# Editing a nanobody against the thioesterase PaaI

The target is acyl-coenzyme A thioesterase PaaI from unclassified Lentisphaerota: MPVDYEAKKAFLNENDTFAKANGIRLEVLREGYAEAVLEANENSLNGLRTIQGGAIFTVADFAFAGGANSWGEKCIAMSAGIAFVRPGTGKVLRAVAKAVNKGRRSCLFDVEVFDEQTKLVAKVSFTGFFYEK

The starting binder is a nanobody (VHH): QVKLQESGGGLVQPGESLTLSCAVSVRLSDFSITGWYRQAPGKQREMVASIFLGGITVYLDSVKGRFTVSRDNTKNTVKLQMNSLKPEDTAIYYCNAVRFTPYSTDNYWGQGTQVTVSS

Predicted structure:
Amino acid sequence: MPVDYEAKKAFLNENDTFAKANGIRLEVLREGYAEAVLEANENSLNGLRTIQGGAIFTVADFAFAGGANSWGEKCIAMSAGIAFVRPGTGKVLRAVAKAVNKGRRSCLFDVEVFDEQTKLVAKVSFTGFFYEK
Amino acid sequence: QVKLQESGGGLVQPGESLTLSCAVSVRLSDFSITGWYRQAPGKQREMVASIFLGGITVYLDSVKGRFTVSRDNTKNTVKLQMNSLKPEDTAIYYCNAVRFTPYSTDNYWGQGTQVTVSS
């Protein structure tokens, strides 16, 4: 059965209340691929008034969640490693998640986070675990 | 081949309006980030307005309220409505479009269109 990516995107956007509350939504979802957006607000900022590292991670995590759940199997993050390349001084972040490998029980994703000027803000590597068939 | 073609620049007096248009030679809905940059003589290029695939917009503070960016995925165009133009808005304006694929981040620029606001 082919996955209905528009329906899955709508489901994730409606039901991840943490992402929703923080101005984060999926905009693109395809097999092993997703793009999520964060629209920064006052609650997104750290004490230096740049986008908080946790918010940057969260938009990357939501993009990963979209991509990792694109195969019709339930997936949860097992590990993640983040490198912050540039401070989040912009107003909008876009996380682009791409599958590197999809195994029987696991997957590996690379996620890149860009600002509205397409400057790289962070790189994140995720592993996922498929806990339901 | 992806090409971005700007139009709508020209010479105007302060307080007048211009509409810039950028025709994209391929399907615009494949581009997640689009917008307009400008470069005045002797200055660095700066973002004027950005519009995302989902409709979120970001503006340079000095143009907020005067400029409006929009995109039409059916006509493959990105537009910048510039109202209440000032001499400091004089610059070459560039269309920008970014497409993410599984293999690459493709960043495209137009050749620019001159906007001159007389002093």
């Amino acid at each position: 059965m082919p996955v209905d990516y528009e329906a899955k995107k709508a489901f994730l956007n409606e039901n991840d209340t943490f992402a929703k509350a923080n101005g984060i939504r999926l905009e693109v979802l395809r097999e092993g691929y997703a793009e999520a957006v964060l629209e920064a607000n006052e609650n997104s900022l750290n004490g230096l008034r740049t986008i908080q590292g946790g918010a940057i991670f969260t938009v990357a995590d939501f993009a990963f969640a979209g991509g990792a759940n694109s195969w019709g199997e339930k997936c949860i993050a097992m590990s993640a490693g983040i490198a912050f390349v540039r401070p989040g001084t912009g107003k909008v972040l876009r996380a682009v998640a791409k599958a590197v490998n999809k195994g029987r029980r696991s997957c590996l994703f690379d996620v890149e986070v860009f600002d509205e000027q397409t400057k790289l803000v962070a790189k994140v590597s995720f592993t996922g675990f498929f806990y339901e068939k | 081949q992806v090409k971005l073609q700007e139009s709508g620049g020209g010479l105007v007096q302060p307080g007048e309006s211009l509409t810039l248009s950028c025709a994209v030679s391929v399907r615009l809905s494949d581009f997640s980030i689009t917008g307009w940059y400008r470069q005045a003589p002797g200055k660095q290029r700066e973002m004027v307005a950005s519009i995302f695939l989902g409709g979120i917009t970001v503006y340079l503070d000095s143009v907020k309220g005067r400029f409006t960016v929009s995109r039409d995925n059916t006509k493959n165009t990105v537009k910048l409505q510039m109202n209440s133009l000032k001499p400091e808005d004089t610059a070459i304006y560039y269309c920008n479009a970014v497409r993410f694929t599984p293999y690459s981040t493709d960043n495209y620029w137009g050749q620019g269109t001159q906007v001159t606001v007389s002093s």

Residues are numbered sequentially along each chain, without an antibody numbering scheme. The site spans target strands, including E35, V92, R94, V96 and F114, and loops carrying K91, E116, Q117 and T118. Nothing here is measured: every structure and outcome is a computed prediction. Each variant is made from, and compared with, the best design so far, called the template.

## The CDR1 and CDR3 contacts

Problem: Binder S32, in CDR1, hydrogen-bonds to target E35 and rests against R94. What does S32N do?

Solution: Predicted binding is much weaker, and the binder cannot be placed reliably. Asparagine can also form hydrogen bonds, so its extra size may be the difficulty.

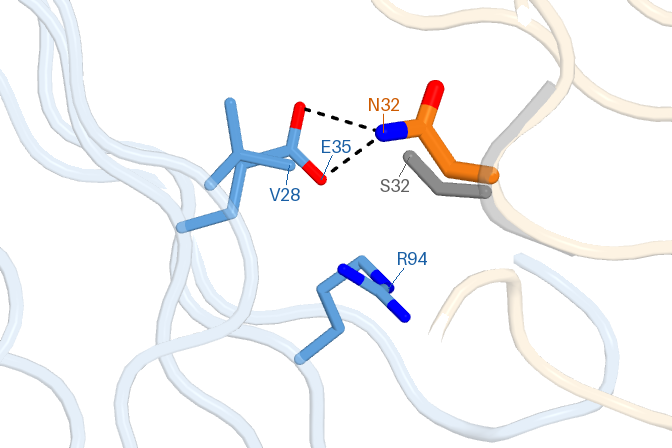
S32N beside target V28, E35 and R94, with the old side chain gray, the new one orange and target residues blue. These views use one predicted model apiece and draw its polar contacts as dashes; the text follows the consensus of the predictions, so the two can differ.

Problem: Binder Y103, in CDR3, only grazes target K98. How does Y103H fare?

Solution: Predicted affinity is higher, and Y103H enters the template. Histidine makes the same marginal contact, so the contacts do not explain the gain.

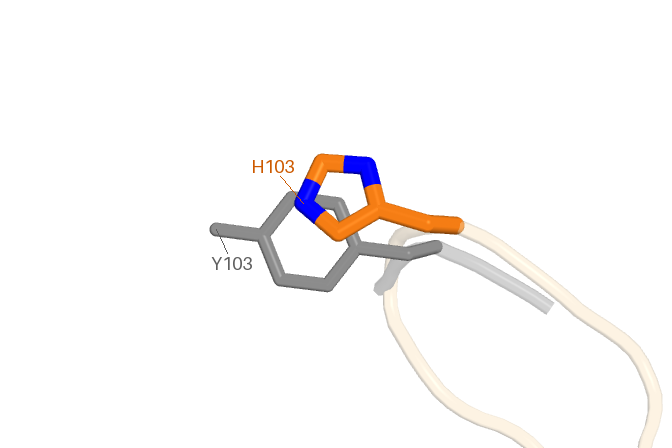
Y103H, with no target residue near enough to draw.

Problem: The backbone of binder T101, in CDR3, hydrogen-bonds to target K98. Does T101I matter?

Solution: The edit is disfavored by the calculation. The backbone bond persists, and binder I56 gains contact with target R25. Neither explains the decline, though threonine's hydroxyl may suit this loop better than a wholly nonpolar side chain.

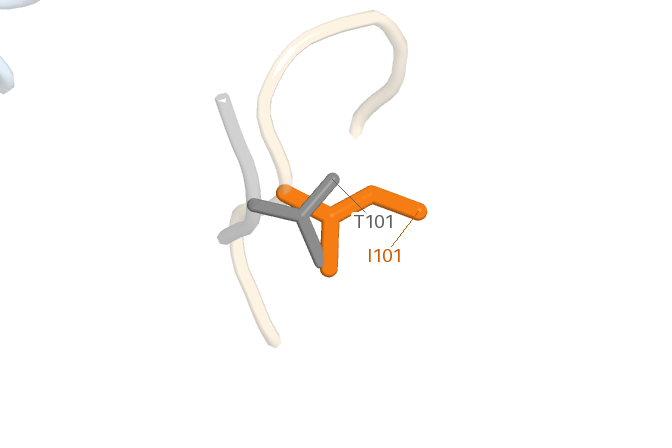
T101I, with no target residue within drawing range.

Problem: Binder I33, in CDR1, lies against target R94. What follows from introducing a negative charge with I33E?

Solution: The edit is predicted to be severely damaging, leaving no dependable binding arrangement. Glutamate could in principle pair with arginine, but target D115 and E116 are nearby and may repel it.

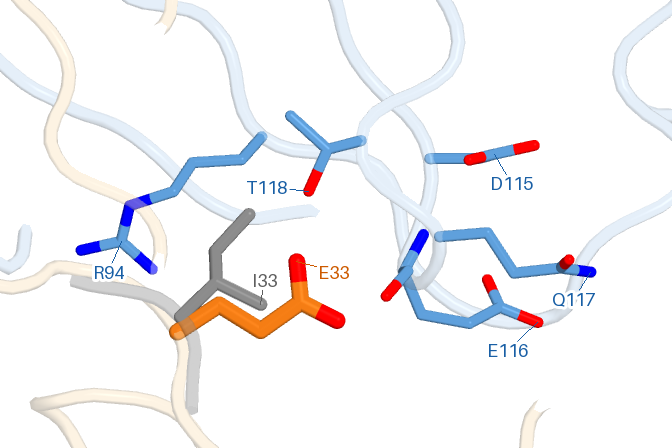
I33E laid onto the template's pose, near target R94, D115 and E116.

## Around target V28 and R30

Problem: Binder L53, in CDR2, lightly brushes target E27, V28 and R94. What is the effect of L53F?

Solution: Predicted affinity is much lower, although phenylalanine settles against target V28. The contacts offer no clear cause; perhaps the rigid ring is harder to accommodate than leucine.

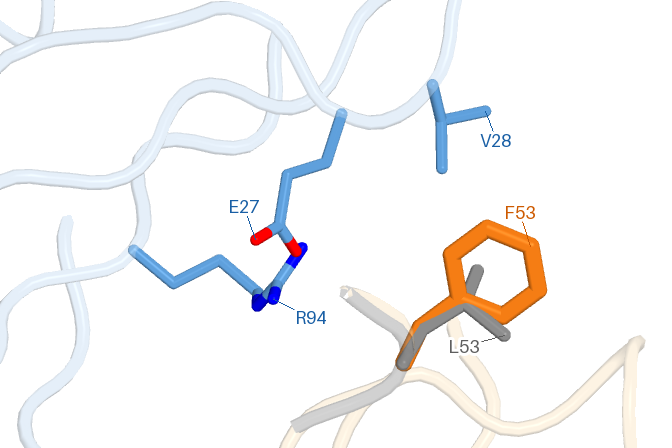
L53F beside target E27, V28 and R94.

Problem: Binder P102, in CDR3, makes only glancing contact with target K98. How does P102E compare?

Solution: Predicted binding is stronger, and P102E joins Y103H in the template. Glutamate forms a salt bridge with target R30 and leans on Y33. Binder F100 gains a backbone hydrogen bond to target Y33 and contact with E35, while binder S50 loses its bond to the target E116 backbone. Either the new contacts or release from proline's backbone constraint could be responsible.

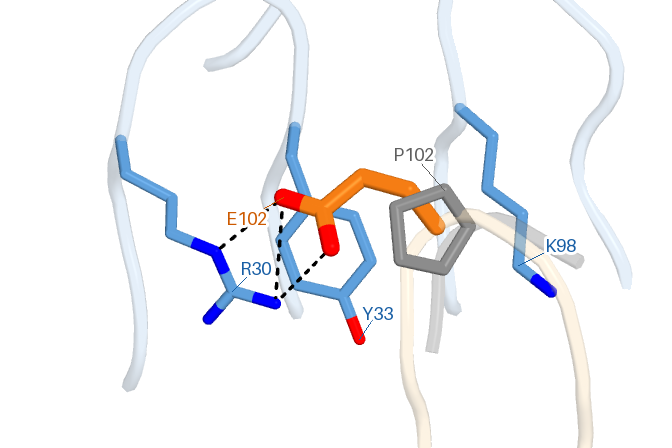
P102E with target R30, Y33 and K98.

## The strand surface around target E35

Problem: Binder S32 hydrogen-bonds to the acidic target E35, next to R94. What happens with S32R?

Solution: The variant is strongly disfavored by the calculation, which finds no convincing complex. Arginine complements target E35 in charge, but is probably too bulky here and may also repel target R94.

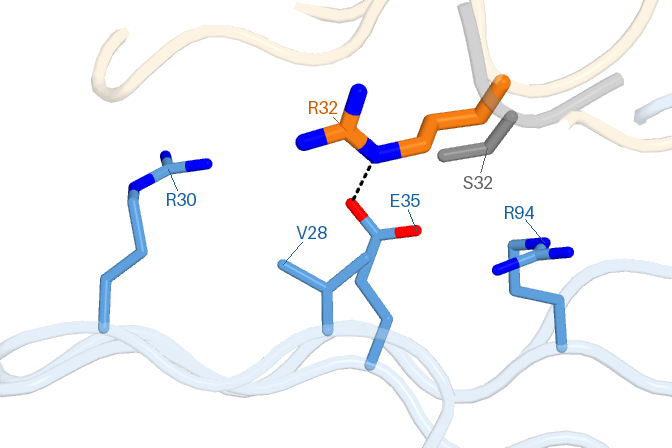
S32R among target V28, R30, E35 and R94.

Problem: Binder F100, in CDR3, sits against target E35, V96 and F114, with its backbone bonded to Y33. What does adding a hydroxyl through F100Y do?

Solution: Predicted binding is far weaker. Tyrosine keeps those contacts and also reaches target R94 and T118, but binder M47, F52 and V98 lose touch with target E116, R94 and T118, respectively. The hydroxyl may crowd the site and shift the surrounding interface.

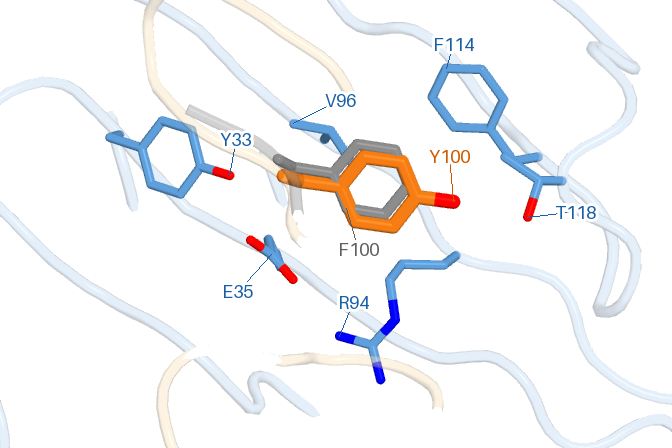
F100Y with target Y33, E35, R94, V96, F114 and T118.

Problem: The same binder ring covers the nonpolar target residues V96 and F114. How does F100R fare?

Solution: Predicted affinity is far lower, and the binder's placement becomes uncertain. A flexible, charged side chain is probably a poor match for this hydrophobic patch.

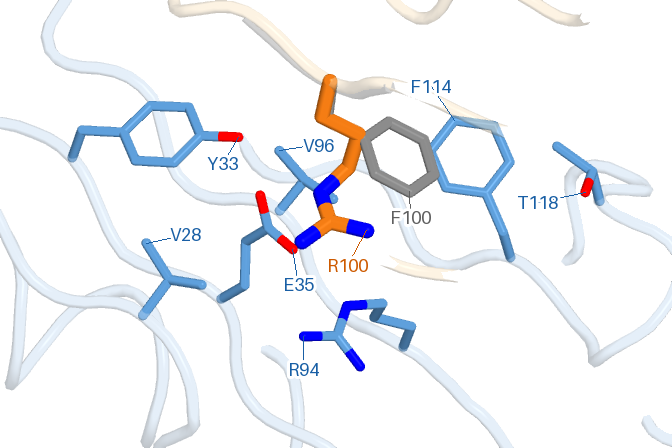
F100R laid onto the template's pose, near target E35, R94, V96 and F114.

## Between target R94 and the E116 loop

Problem: Binder I33 still rests on target R94. What does the polar but uncharged edit I33Q do?

Solution: It is predicted to be tolerated, with no clear gain, so the template keeps I33. Glutamine contacts target E116 and hydrogen-bonds to its backbone. Binder S32 gains a backbone bond to target R94, while binder F52 and V98 lose contact with target R94 and T118, respectively. Since glutamine resembles glutamate in shape, charge is the likely fault in I33E.

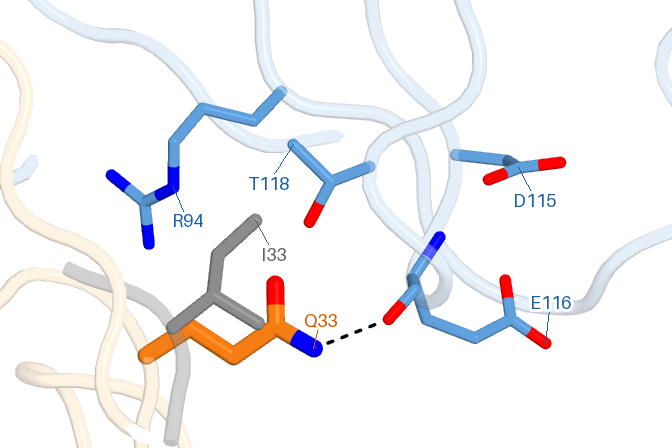
I33Q beside target R94, D115, E116 and T118.

Problem: Binder F52, in CDR2, lies across target V92, R94 and E116. What comes of F52R?

Solution: Predicted binding is weaker. Arginine retains only target V92; binder M47 loses target E116 and Q117, and binder V58 loses target K91. A positive charge near target R94 may unsettle this side of the interface.

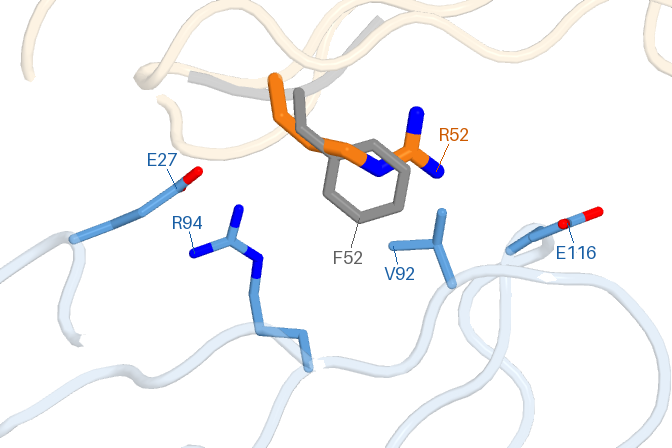
F52R with target E27, V92, R94 and E116.

Problem: Binder V98, in CDR3, touches target T118. Does shortening it with V98A make a difference?

Solution: Predicted affinity is about the same, and V98 stays. Alanine still reaches target T118, as binder F100 now does. Binder S50 regains its bond to the target E116 backbone, and binder I56 meets target V92. Valine's branches appear dispensable.

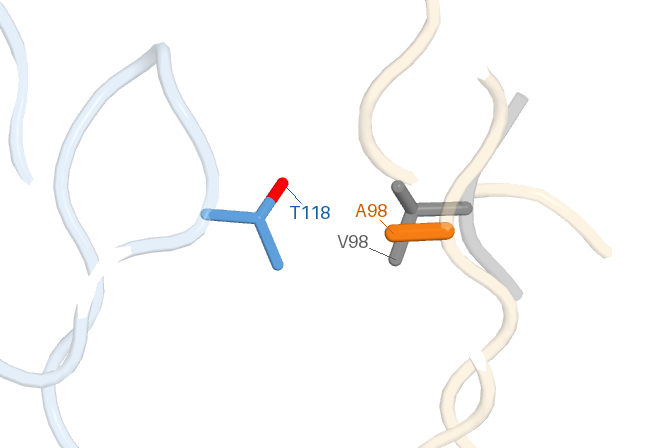
V98A next to target T118.

## The flanks at target R30 and K91

Problem: Binder E102 pairs with target R30 and contacts Y33. What does reversing its charge with E102R do?

Solution: Predicted binding is essentially unchanged, and the template keeps E102. Arginine instead hydrogen-bonds to the backbone of target E31, and binder S50 to that of target E116. The salt bridge thus seems unnecessary, suggesting that P102E helps by replacing proline with a flexible, polar residue.

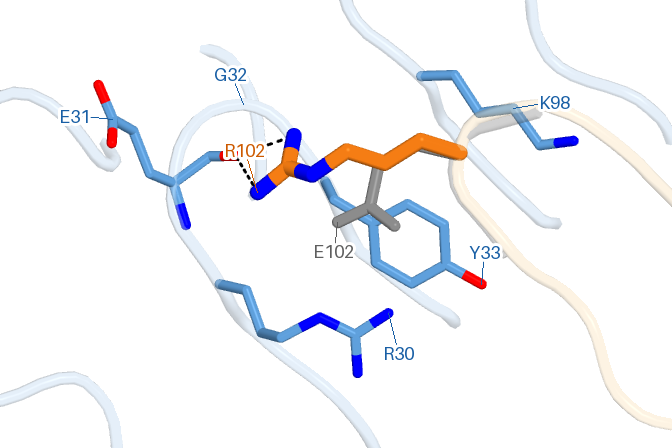
E102R near target R30, E31, Y33 and K98.

Problem: Binder V58, in CDR2, nestles against target K91, V92 and E116. What is the result of V58G?

Solution: The edit is predicted to be highly damaging. Glycine holds no lasting contact, and the salt bridge from binder D61 to target K91 disappears. Binder F52 and I56 pick up target V37 and V92, respectively, but this apparently cannot replace valine's packing.

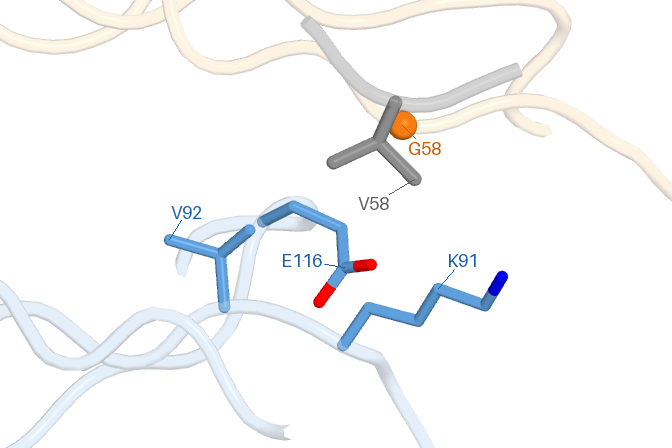
V58G with target K91, V92 and E116.

## Target R94 and its surroundings

Problem: Binder S32 offers a hydrogen bond to target E35 and touches R94. How does S32D compare?

Solution: Predicted affinity is much lower, and no trustworthy pose emerges. Aspartate might attract target R94, but it loses serine's donor hydroxyl and probably repels target E35.

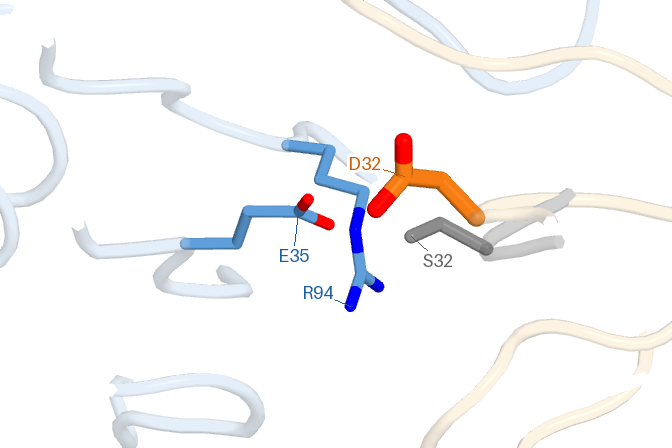
S32D laid onto the template's pose, beside target E35 and R94.

Problem: Binder F52 presents its ring to target V92, R94 and E116. What happens with F52M?

Solution: The edit is favored by the calculation and enters the template. Methionine keeps target V92 and E116 but gives up R94, which gains a hydrogen bond from the backbone of binder S32. Taken with F52R, this suggests that a flexible side chain suits the position provided it is nonpolar.

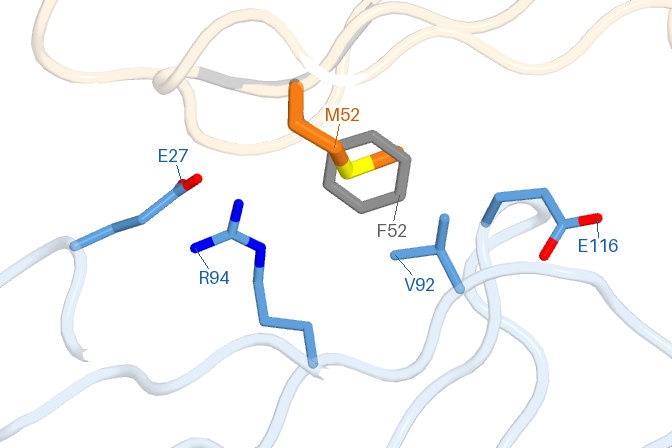
F52M among target E27, V92, R94 and E116.

Problem: Binder V98 rests against target T118. What does lengthening it with V98R do?

Solution: Predicted binding is much weaker, even though arginine keeps that contact and adds a hydrogen bond to target T118. The contacts do not account for this. Because alanine is tolerated, excess bulk or a partly buried charge is a plausible cost.

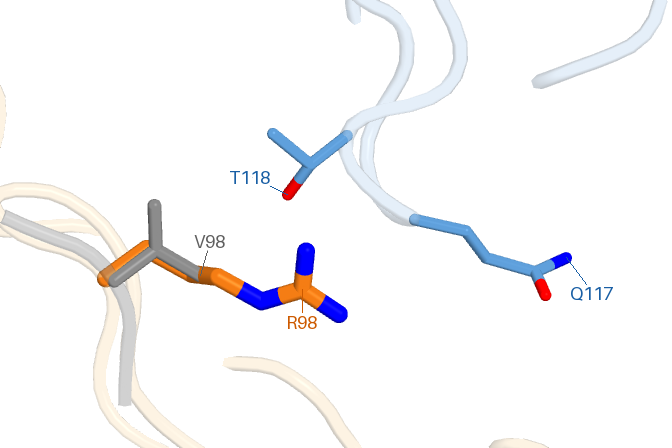
V98R beside target Q117 and T118.

Problem: Binder S32 now hydrogen-bonds to target E35 and, through its backbone, to R94, which it also touches. How does the nonpolar edit S32I fare?

Solution: It is heavily disfavored by the calculation. Isoleucine still touches target R94, but the hydrogen bonds vanish. Binder I33 and V58 lose target R94 and V92, respectively, and binder G54 loses its backbone bond to target E27. A larger side chain without a hydroxyl probably pries the surfaces apart.

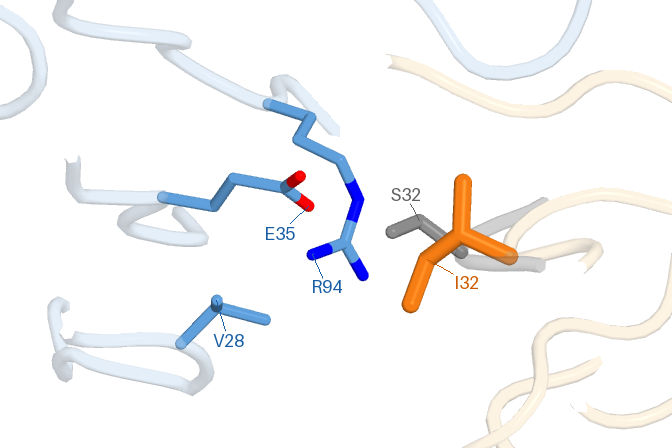
S32I with target V28, E35 and R94.

## The whole interface

The best design carries F52M, P102E and Y103H: QVKLQESGGGLVQPGESLTLSCAVSVRLSDFSITGWYRQAPGKQREMVASIMLGGITVYLDSVKGRFTVSRDNTKNTVKLQMNSLKPEDTAIYYCNAVRFTEHSTDNYWGQGTQVTVSS

Its predicted binding is far stronger than that of the starting nanobody, and its interface is modelled with confidence.

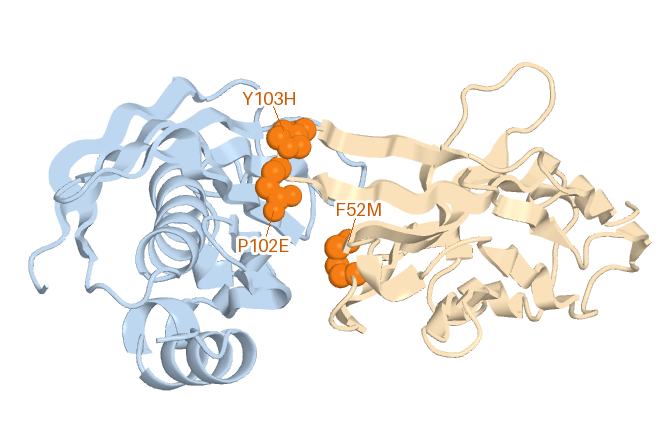
The final complex, with the target pale blue, the binder pale orange and the side chains from F52M, P102E and Y103H as orange spheres.

The predictions favor an interface carried by binder S32, V58 and F100. Position 32 calls for a small hydrogen-bonding side chain beside target E35 and R94, and none of the replacements tried approaches serine. Position 100 favors phenylalanine over target V96 and F114, where even tyrosine is costly. Position 58 appears to need a side chain such as valine to fill the space by target K91, V92 and E116.

Around these, the calculation prefers methionine at binder position 52, leucine at 53, threonine at 101 and histidine at 103. It accepts uncharged isoleucine or glutamine at 33, compact valine or alanine at 98, and a long polar side chain of either charge in place of proline at 102.

The predictions argue against acidic residues at binder positions 32 and 33, arginine at 32, 52, 98 and 100, and phenylalanine at 53. They also caution against judging an edit by its new contacts alone, since F100Y and V98R both add contacts yet have much lower predicted affinity.